The target was a DUF1059 domain-containing protein from Psychromonas, possibly a single domain of it, and the binder was an antibody Fv.

Target sequence: MKTMTCRQLGGACEQSFQGETLEEIIEQNKLHIVEMMMQQDEQHIEAARKVKVLMEDSEAKRAWFANKQQLFDELPED

Starting binder: VH: QVQLVQSGAEVKKPGSSVKVSCKASGYTSSFYLHNWVRQAPGQGLEWMGRVLPYYGITDYAEKFKKRVTITADKSTSTAYMELSSLRSEDTAVYYCARTDLGRNIRIYWGQGTLVTVSS VL: EIVLTQSPDFQSVTPKEKVTITCSANSAAENIYWYQQKPDQSPKLWVHGKSNLESGVPSRFSGSGSGTDFTLTINSLEAEDAATYYCHHSGKRPETFGGGTKVEIK

Backbone model:
Amino acid sequence: MKTMTCRQLGGACEQSFQGETLEEIIEQNKLHIVEMMMQQDEQHIEAARKVKVLMEDSEAKRAWFANKQQLFDELPED
Amino acid sequence: QVQLVQSGAEVKKPGSSVKVSCKASGYTSSFYLHNWVRQAPGQGLEWMGRVLPYYGITDYAEKFKKRVTITADKSTSTAYMELSSLRSEDTAVYYCARTDLGRNIRIYWGQGTLVTVSS
Amino acid sequence: EIVLTQSPDFQSVTPKEKVTITCSANSAAENIYWYQQKPDQSPKLWVHGKSNLESGVPSRFSGSGSGTDFTLTINSLEAEDAATYYCHHSGKRPETFGGGTKVEIK
Repeated sequence: MKTMTCRQLGGACEQSFQGETLEEIIEQNKLHIVEMMMQQDEQHIEAARKVKVLMEDSEAKRAWFANKQQLFDELPED
Repeated sequence: QVQLVQSGAEVKKPGSSVKVSCKASGYTSSFYLHNWVRQAPGQGLEWMGRVLPYYGITDYAEKFKKRVTITADKSTSTAYMELSSLRSEDTAVYYCARTDLGRNIRIYWGQGTLVTVSS
Repeated sequence: EIVLTQSPDFQSVTPKEKVTITCSANSAAENIYWYQQKPDQSPKLWVHGKSNLESGVPSRFSGSGSGTDFTLTINSLEAEDAATYYCHHSGKRPETFGGGTKVEIK
């Protein structure tokens, strides 16, 4: 189990998520981002737009995931 | 302006499956989700599930989880809901509803699709 | 799961009188929507974000509430307001609807 925050995953707050893998943590963050957008939270809407633009570039997308995987790997166990 | 057009009414036998389509036109939002909601005759609205294609999220109500499949085809702007192992209790009007996410929440409903399950 | 309990199930109200519909959640709800549905029609979004009226919704309608308790009010009932009203929670999964409140003209 490792812990990452919404901000560490390109979001806008300190909400935390736990998972055995980066993929598990990312899935929790996706659900959180959807909830925040449905509440019309401006900071999360803007953060989601920035990530979406980044994901449209294949190289930037690969770099983003590699960076987050490295961050996850370097984190201590809970 | 977004419009949702659903496939036509169907009559089905118990034990069969139905697949209802929902075609969107006029779409411009970056983030959206589709809900599927049904309404049995004289009853209230019952949520079945949703899909958010950008995030690859699909959520199902526990009641339907083993029998429903919700999908989307971006190339045709069409969402689908398939319900299997039909019973007479599944007789209802099935609605698709689309929520455009962002600064201004917009919710659009299809016209509904009557599915009648008769023995 | 957030459970929404609407009250009452049914109201028959004299024209020009006030209609009050309540929606109570079993835990804090942040995304409450109200829909109007007339017979043989799809639901229509009526109020969003607790108190924001949709375009074309008459000013005699108002939404209010926070936390677990929400209210839709028709200040002075008109004949075209006869319909079934539903509250809806869509933030957290699963999404849920209230049981509905049918409003008729007495």

The site was a largely helical surface, with exposed V34, M37 and M38 flanked by K30, E42, R49, K52 and the loop residue Q40. All structures and binding effects described here were computed, and none was measured. Numbering is sequential along each chain, and binder residues are marked heavy or light. Each variant was built on the baseline, the best design up to that point.

Heavy I57Q replaced a CDR-H2 isoleucine that lay against target K30 and L31. Where this substitution was made, predicted affinity fell. The glutamine only grazed L31, suggesting that a polar amide covered this aliphatic patch poorly.

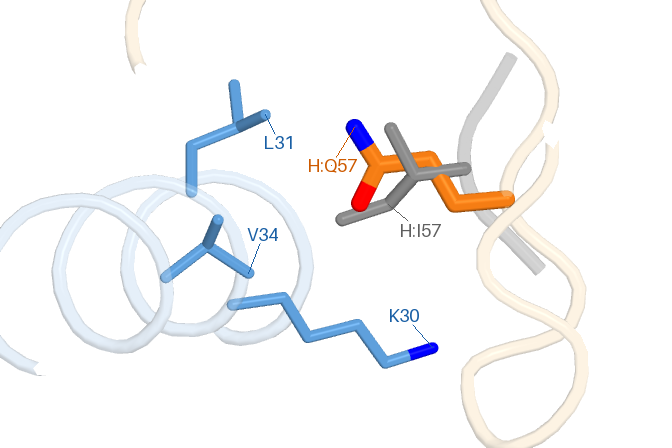
Heavy I57Q beside target K30, L31 and V34, with the old side chain gray, the new one orange and target residues blue. Each close-up shows one of several predicted models, with close polar atoms joined by dashes; a bond that most other predictions lack is treated as absent in the text.

Heavy Y55N removed a CDR-H2 tyrosine that contacted target K30, V34 and M37 and formed a backbone hydrogen bond with K30. It was a large loss for predicted binding. No reliable complex emerged, probably because asparagine could not span the surface covered by the ring.

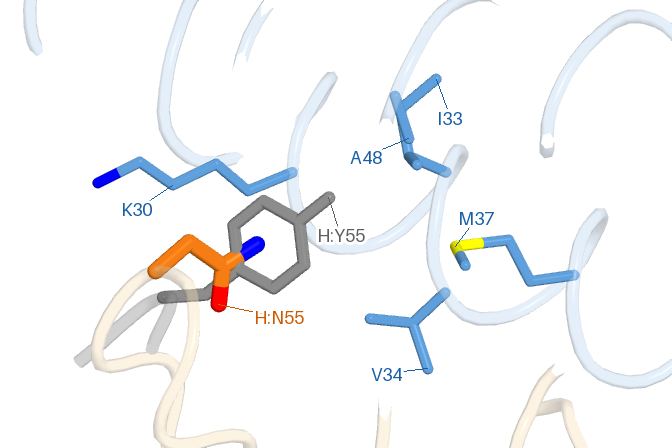
Heavy Y55N with target K30, I33, V34, M37 and A48.

Heavy F31S changed a CDR-H1 phenylalanine nestled among target M37, A48, R49 and K52. Versus the baseline, this variant was predicted to be much the weaker binder. It could not be placed with confidence, and the small, polar serine presumably left that nonpolar surface uncovered.

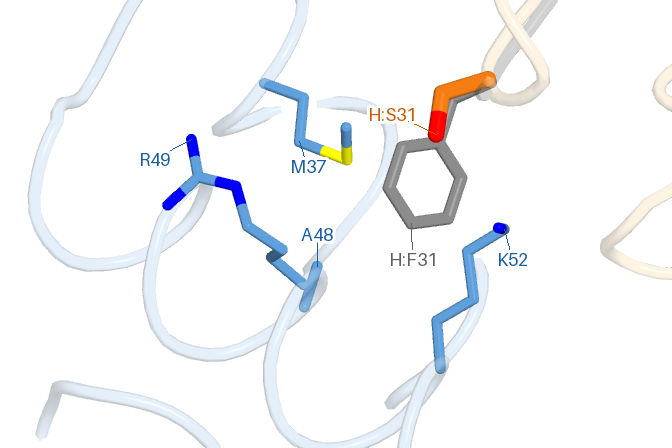
Heavy F31S with target M37, A48, R49 and K52.

Light N31D and S90A altered a CDR-L1 asparagine touching target M38 and Q39 and a CDR-L3 serine skimming M38. With both in place, modelled binding was about the same as for the baseline. The aspartate kept only Q39, and the alanine still skimmed M38. New hydrogen bonds, from light Y33 to the M38 backbone and from light H48 to Q40, may have compensated.

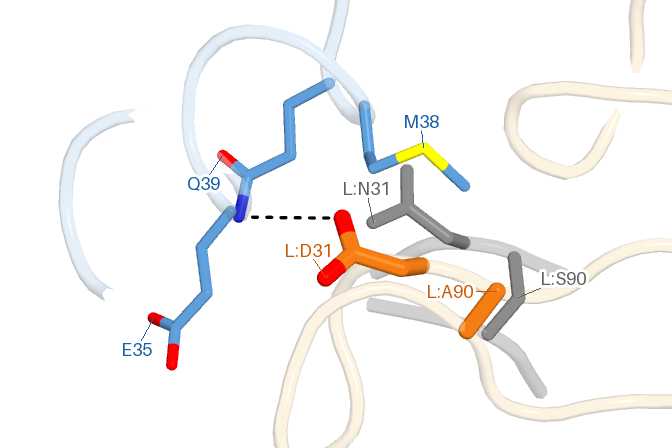
Light N31D and S90A near target E35, M38 and Q39.

Heavy R103N was paired with light E30T. The CDR-H3 arginine had a salt bridge to target E42 and a backbone hydrogen bond with Q40, while the glutamate rested on Q39. Per the model, the pair probably did not alter affinity. The asparagine hydrogen-bonded to target R49 and the threonine to Q39, so the salt bridge appeared replaceable.

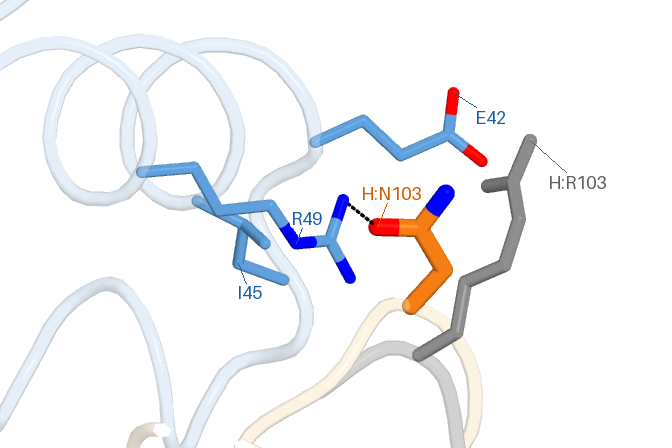
Heavy R103N with target E42, I45 and R49.

Heavy Y54K and I105Y replaced residues lying on target K52 and Q40, respectively. The computed consequence for complex formation was negligible. The lysine found no stable partner, the new tyrosine reached M37 and I45, and the binder shifted. Gains around V34 and M38 seemed to balance losses around A48, R49 and K52.

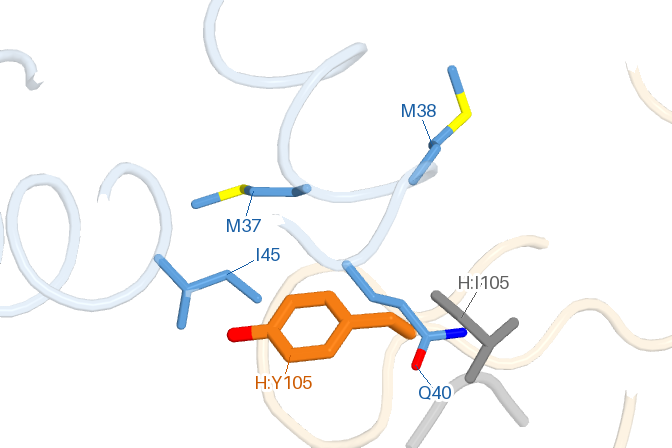
Heavy I105Y with target M37, M38, Q40 and I45.

Heavy L52N exchanged a CDR-H2 leucine seated on target V34. With this substitution, predicted affinity dropped. The asparagine scarcely reached V34, consistent with a valine preferring a hydrophobic partner.

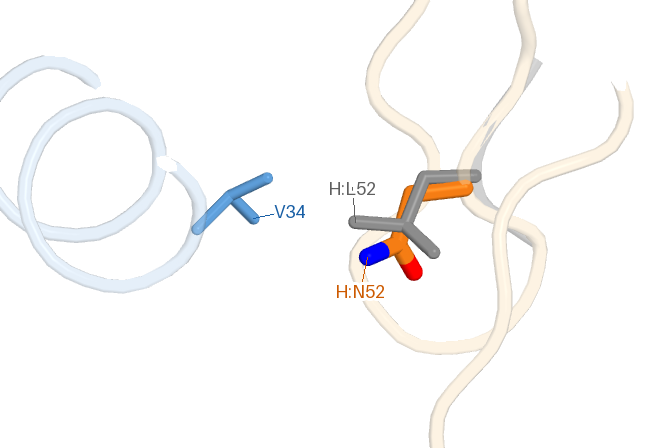
Heavy L52N beside target V34.

Heavy R103Y, heavy I105L and light G91M changed the arginine engaging target Q40 and E42, the isoleucine on Q40, and a glycine at the fringe of E35 and M38. The combination was binding-neutral in the prediction. The tyrosine retained the Q40 bond, lay along E42, I45 and R49, and hydrogen-bonded to E46. The leucine met M38 and Q40, and the methionine met Q39. These additions may only have offset the lost salt bridge.

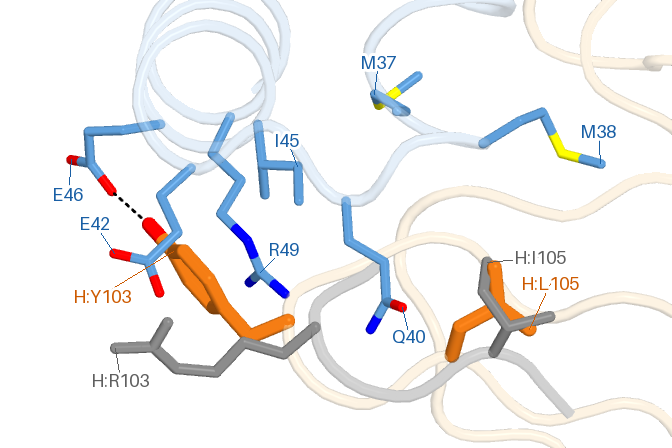
Heavy R103Y and I105L with target M38, Q40, E42, I45, E46 and R49.

Heavy F31W and light N31Q enlarged the ring among target M37, A48, R49 and K52 and lengthened the amide at M38 and Q39. Versus the baseline, this variant was expected to bind more weakly. The tryptophan kept the same partners, and the glutamine traded M38 for a hydrogen bond to the Q39 backbone. The contacts offered no clear explanation.

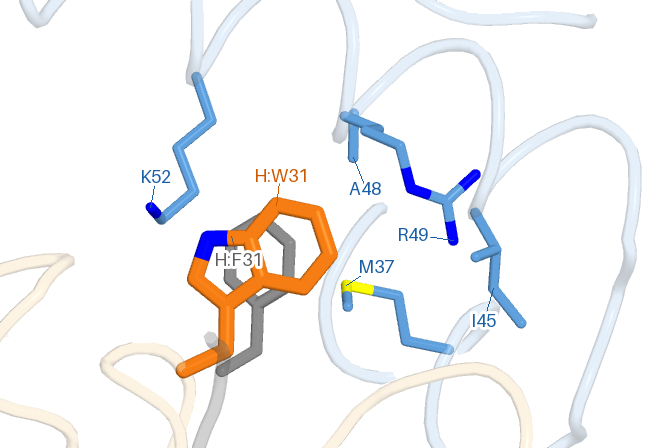
Heavy F31W with target M37, I45, A48, R49 and K52.

Heavy Y55D, heavy G102L and light E30L replaced the tyrosine on target K30, V34 and M37, a CDR-H3 glycine brushing M37, Q40 and I45, and the glutamate on Q39. With these in place, predicted binding was far weaker than for the baseline. No dependable binding mode was found. Losing the tyrosine could have sufficed, although the effects were not separated.

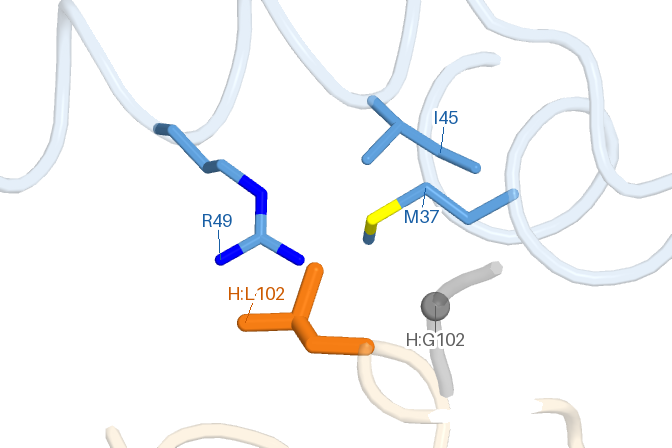
Heavy G102L near target M37, I45 and R49, with the variant superposed on the baseline pose.

Heavy F31L, heavy L33K and light G91R altered the phenylalanine between target M37 and K52, a CDR-H1 leucine on M38, and the glycine near E35 and M38. Per the model, affinity was probably unchanged. However, the binder moved to another surface, where the lysine formed a salt bridge with target E74, the arginine formed one with D73, and the new leucine grazed Q8. The result therefore did not show that the original site tolerated these residues.

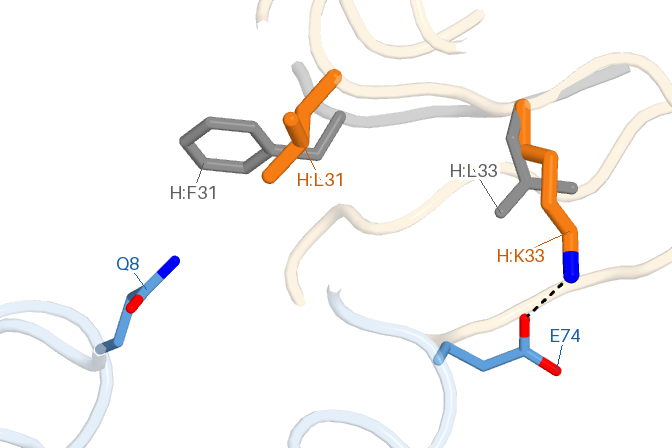
Heavy F31L and L33K with target Q8 and E74, with the baseline binder superposed on the new pose.

Heavy G102L was then made alone, at the glycine bordering target M37, Q40 and I45. Its computed consequence for binding was a loss. The leucine formed a backbone hydrogen bond with R49, but heavy R103 lost its bond with Q40, and CDR-H1 contacts with R49 and K52 were lost. The added bulk or reduced flexibility probably disturbed the loop's fit.

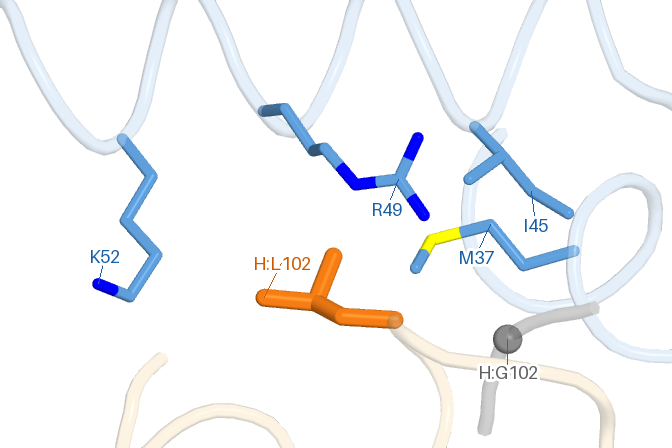
Heavy G102L with target M37, I45, R49 and K52.

Heavy F31Y, Y55R and I57V changed the rings on either side of target M37 and the isoleucine on K30 and L31. Where all were made, predicted affinity fell sharply. No credible complex resulted. An arginine beside target K30 might have been repelled, but removal of the tyrosine was what this variant shared with the other position 55 variants.

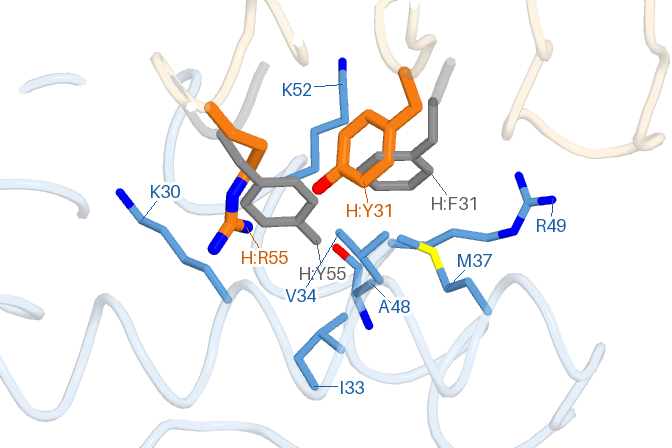
Heavy Y55R and F31Y with target K30, V34, M37, R49 and K52, with the variant superposed on the baseline pose.

Heavy S30W and light N31Y replaced a CDR-H1 serine touching target K52 and the asparagine at M38 and Q39. The pair was a gain for predicted binding and became the baseline. The tryptophan lay against K52 and the tyrosine against Q39, while heavy F31 withdrew from A48, R49 and K52 and heavy Y55 reached I33. An indole can cover much of a lysine's aliphatic stem, which may have helped, although neither substitution was tested alone.

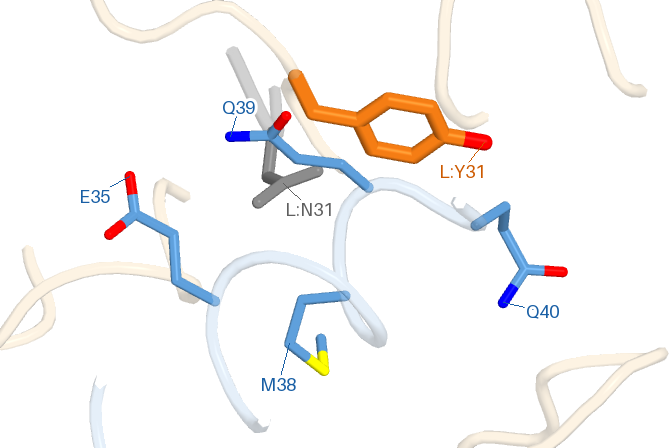
Light N31Y with target E35, M38, Q39 and Q40.

Heavy T58I, light Y31N and light S90L changed a CDR-H2 threonine with no persistent target contact, reverted the tyrosine on target Q39, and enlarged the serine near M38. Versus the baseline, this variant was predicted to be the stronger binder, and it was carried forward. The isoleucine stayed clear of the target, and the other new residues touched it only lightly. Heavy F31 gained V34, heavy L33 regained M38, and heavy R103 recovered its bond with Q40. The benefit may thus have been indirect, and the light-chain tyrosine appeared dispensable.

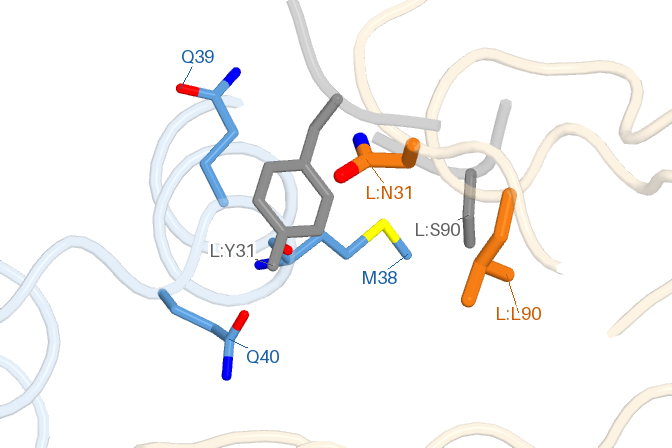
Light Y31N and S90L with target M38, Q39 and Q40.

Heavy F31R and light L90F replaced the phenylalanine, now on target V34 and M37, and the leucine skimming M38. With both in place, modelled binding was weaker than for the baseline. The arginine turned to I45 and a salt bridge with E42, and the new phenylalanine met M38. The binder shifted, taking heavy W30 off A48 and K52 and heavy Y55 off K30. The ion pair apparently did not repay the lost packing.

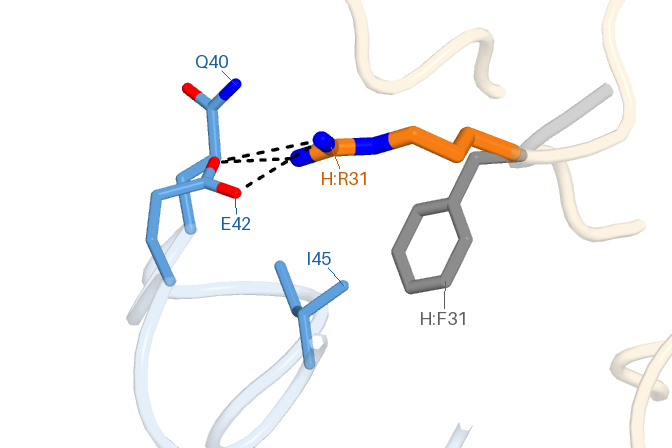
Heavy F31R with target Q40, E42 and I45, with the baseline binder superposed on the new pose.

Light P94R changed a CDR-L3 proline that had no lasting contact with the target. Per the model, it probably raised affinity, and it joined the baseline. The arginine made no lasting contact either, but light K92 settled against target E35 while heavy L33 left M38. Removing the proline may have let the loop adjust.

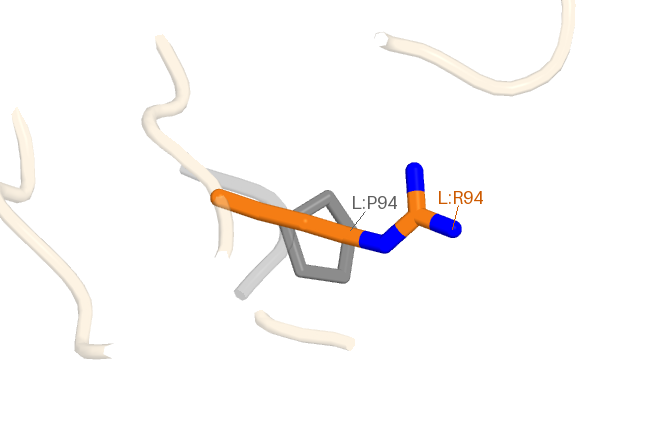
Light P94R, with no target residue near enough to be drawn.

Heavy R50P replaced a CDR-H2 arginine in marginal contact with target M38. The computed consequence for binding was a severe loss. No trustworthy complex was obtained. So slight a contact could hardly explain this, and proline more likely distorted the backbone supporting CDR-H2.

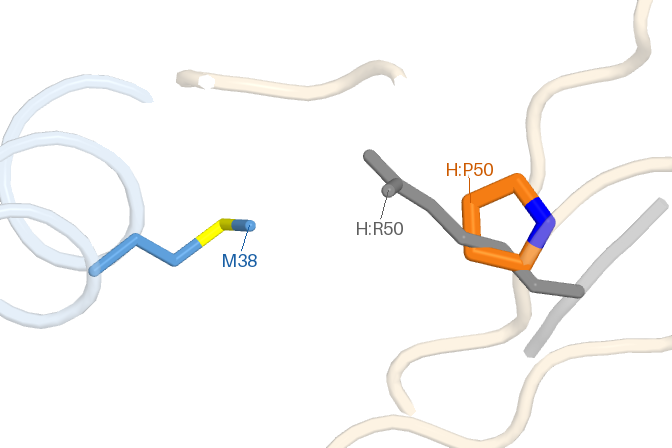
Heavy R50P beside target M38.

The best design differed from the start by heavy S30W and T58I and light S90L and P94R. It was predicted to bind far better than the starting binder, through a confidently modelled interface.

Final binder: VH: QVQLVQSGAEVKKPGSSVKVSCKASGYTSWFYLHNWVRQAPGQGLEWMGRVLPYYGIIDYAEKFKKRVTITADKSTSTAYMELSSLRSEDTAVYYCARTDLGRNIRIYWGQGTLVTVSS VL: EIVLTQSPDFQSVTPKEKVTITCSANSAAENIYWYQQKPDQSPKLWVHGKSNLESGVPSRFSGSGSGTDFTLTINSLEAEDAATYYCHHLGKRRETFGGGTKVEIK

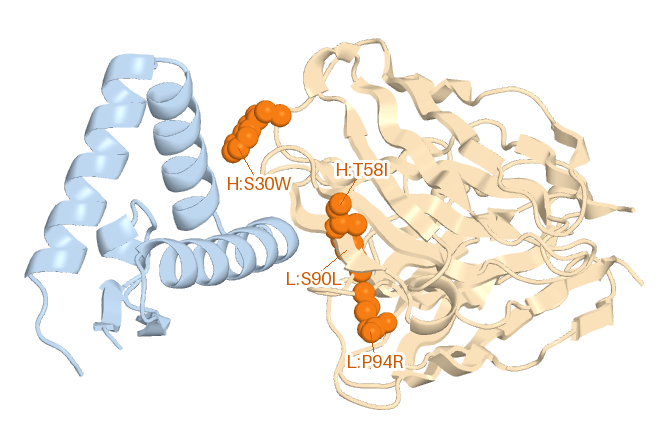
The final complex, with the target pale blue, the binder pale orange and side chains differing from the start as orange spheres.

Overall, the predictions favored hydrophobic coverage of target V34, M37 and M38, with aromatic rings over the neighboring lysines. Heavy F31 and Y55 appeared central, and aliphatic side chains were preferred to amides at heavy 52 and 57. In the best design, heavy W30 and Y54 covered K52, heavy L101, heavy I105 and light L90 surrounded M38, and light K92 and R93 reached E35 and L31. Heavy 103, facing Q40 and E42, accepted arginine, asparagine or tyrosine in the combinations tried. The predictions disfavored replacing heavy Y55, placing small polar or charged residues at heavy 31, adding bulk at heavy G102, and introducing proline at heavy 50.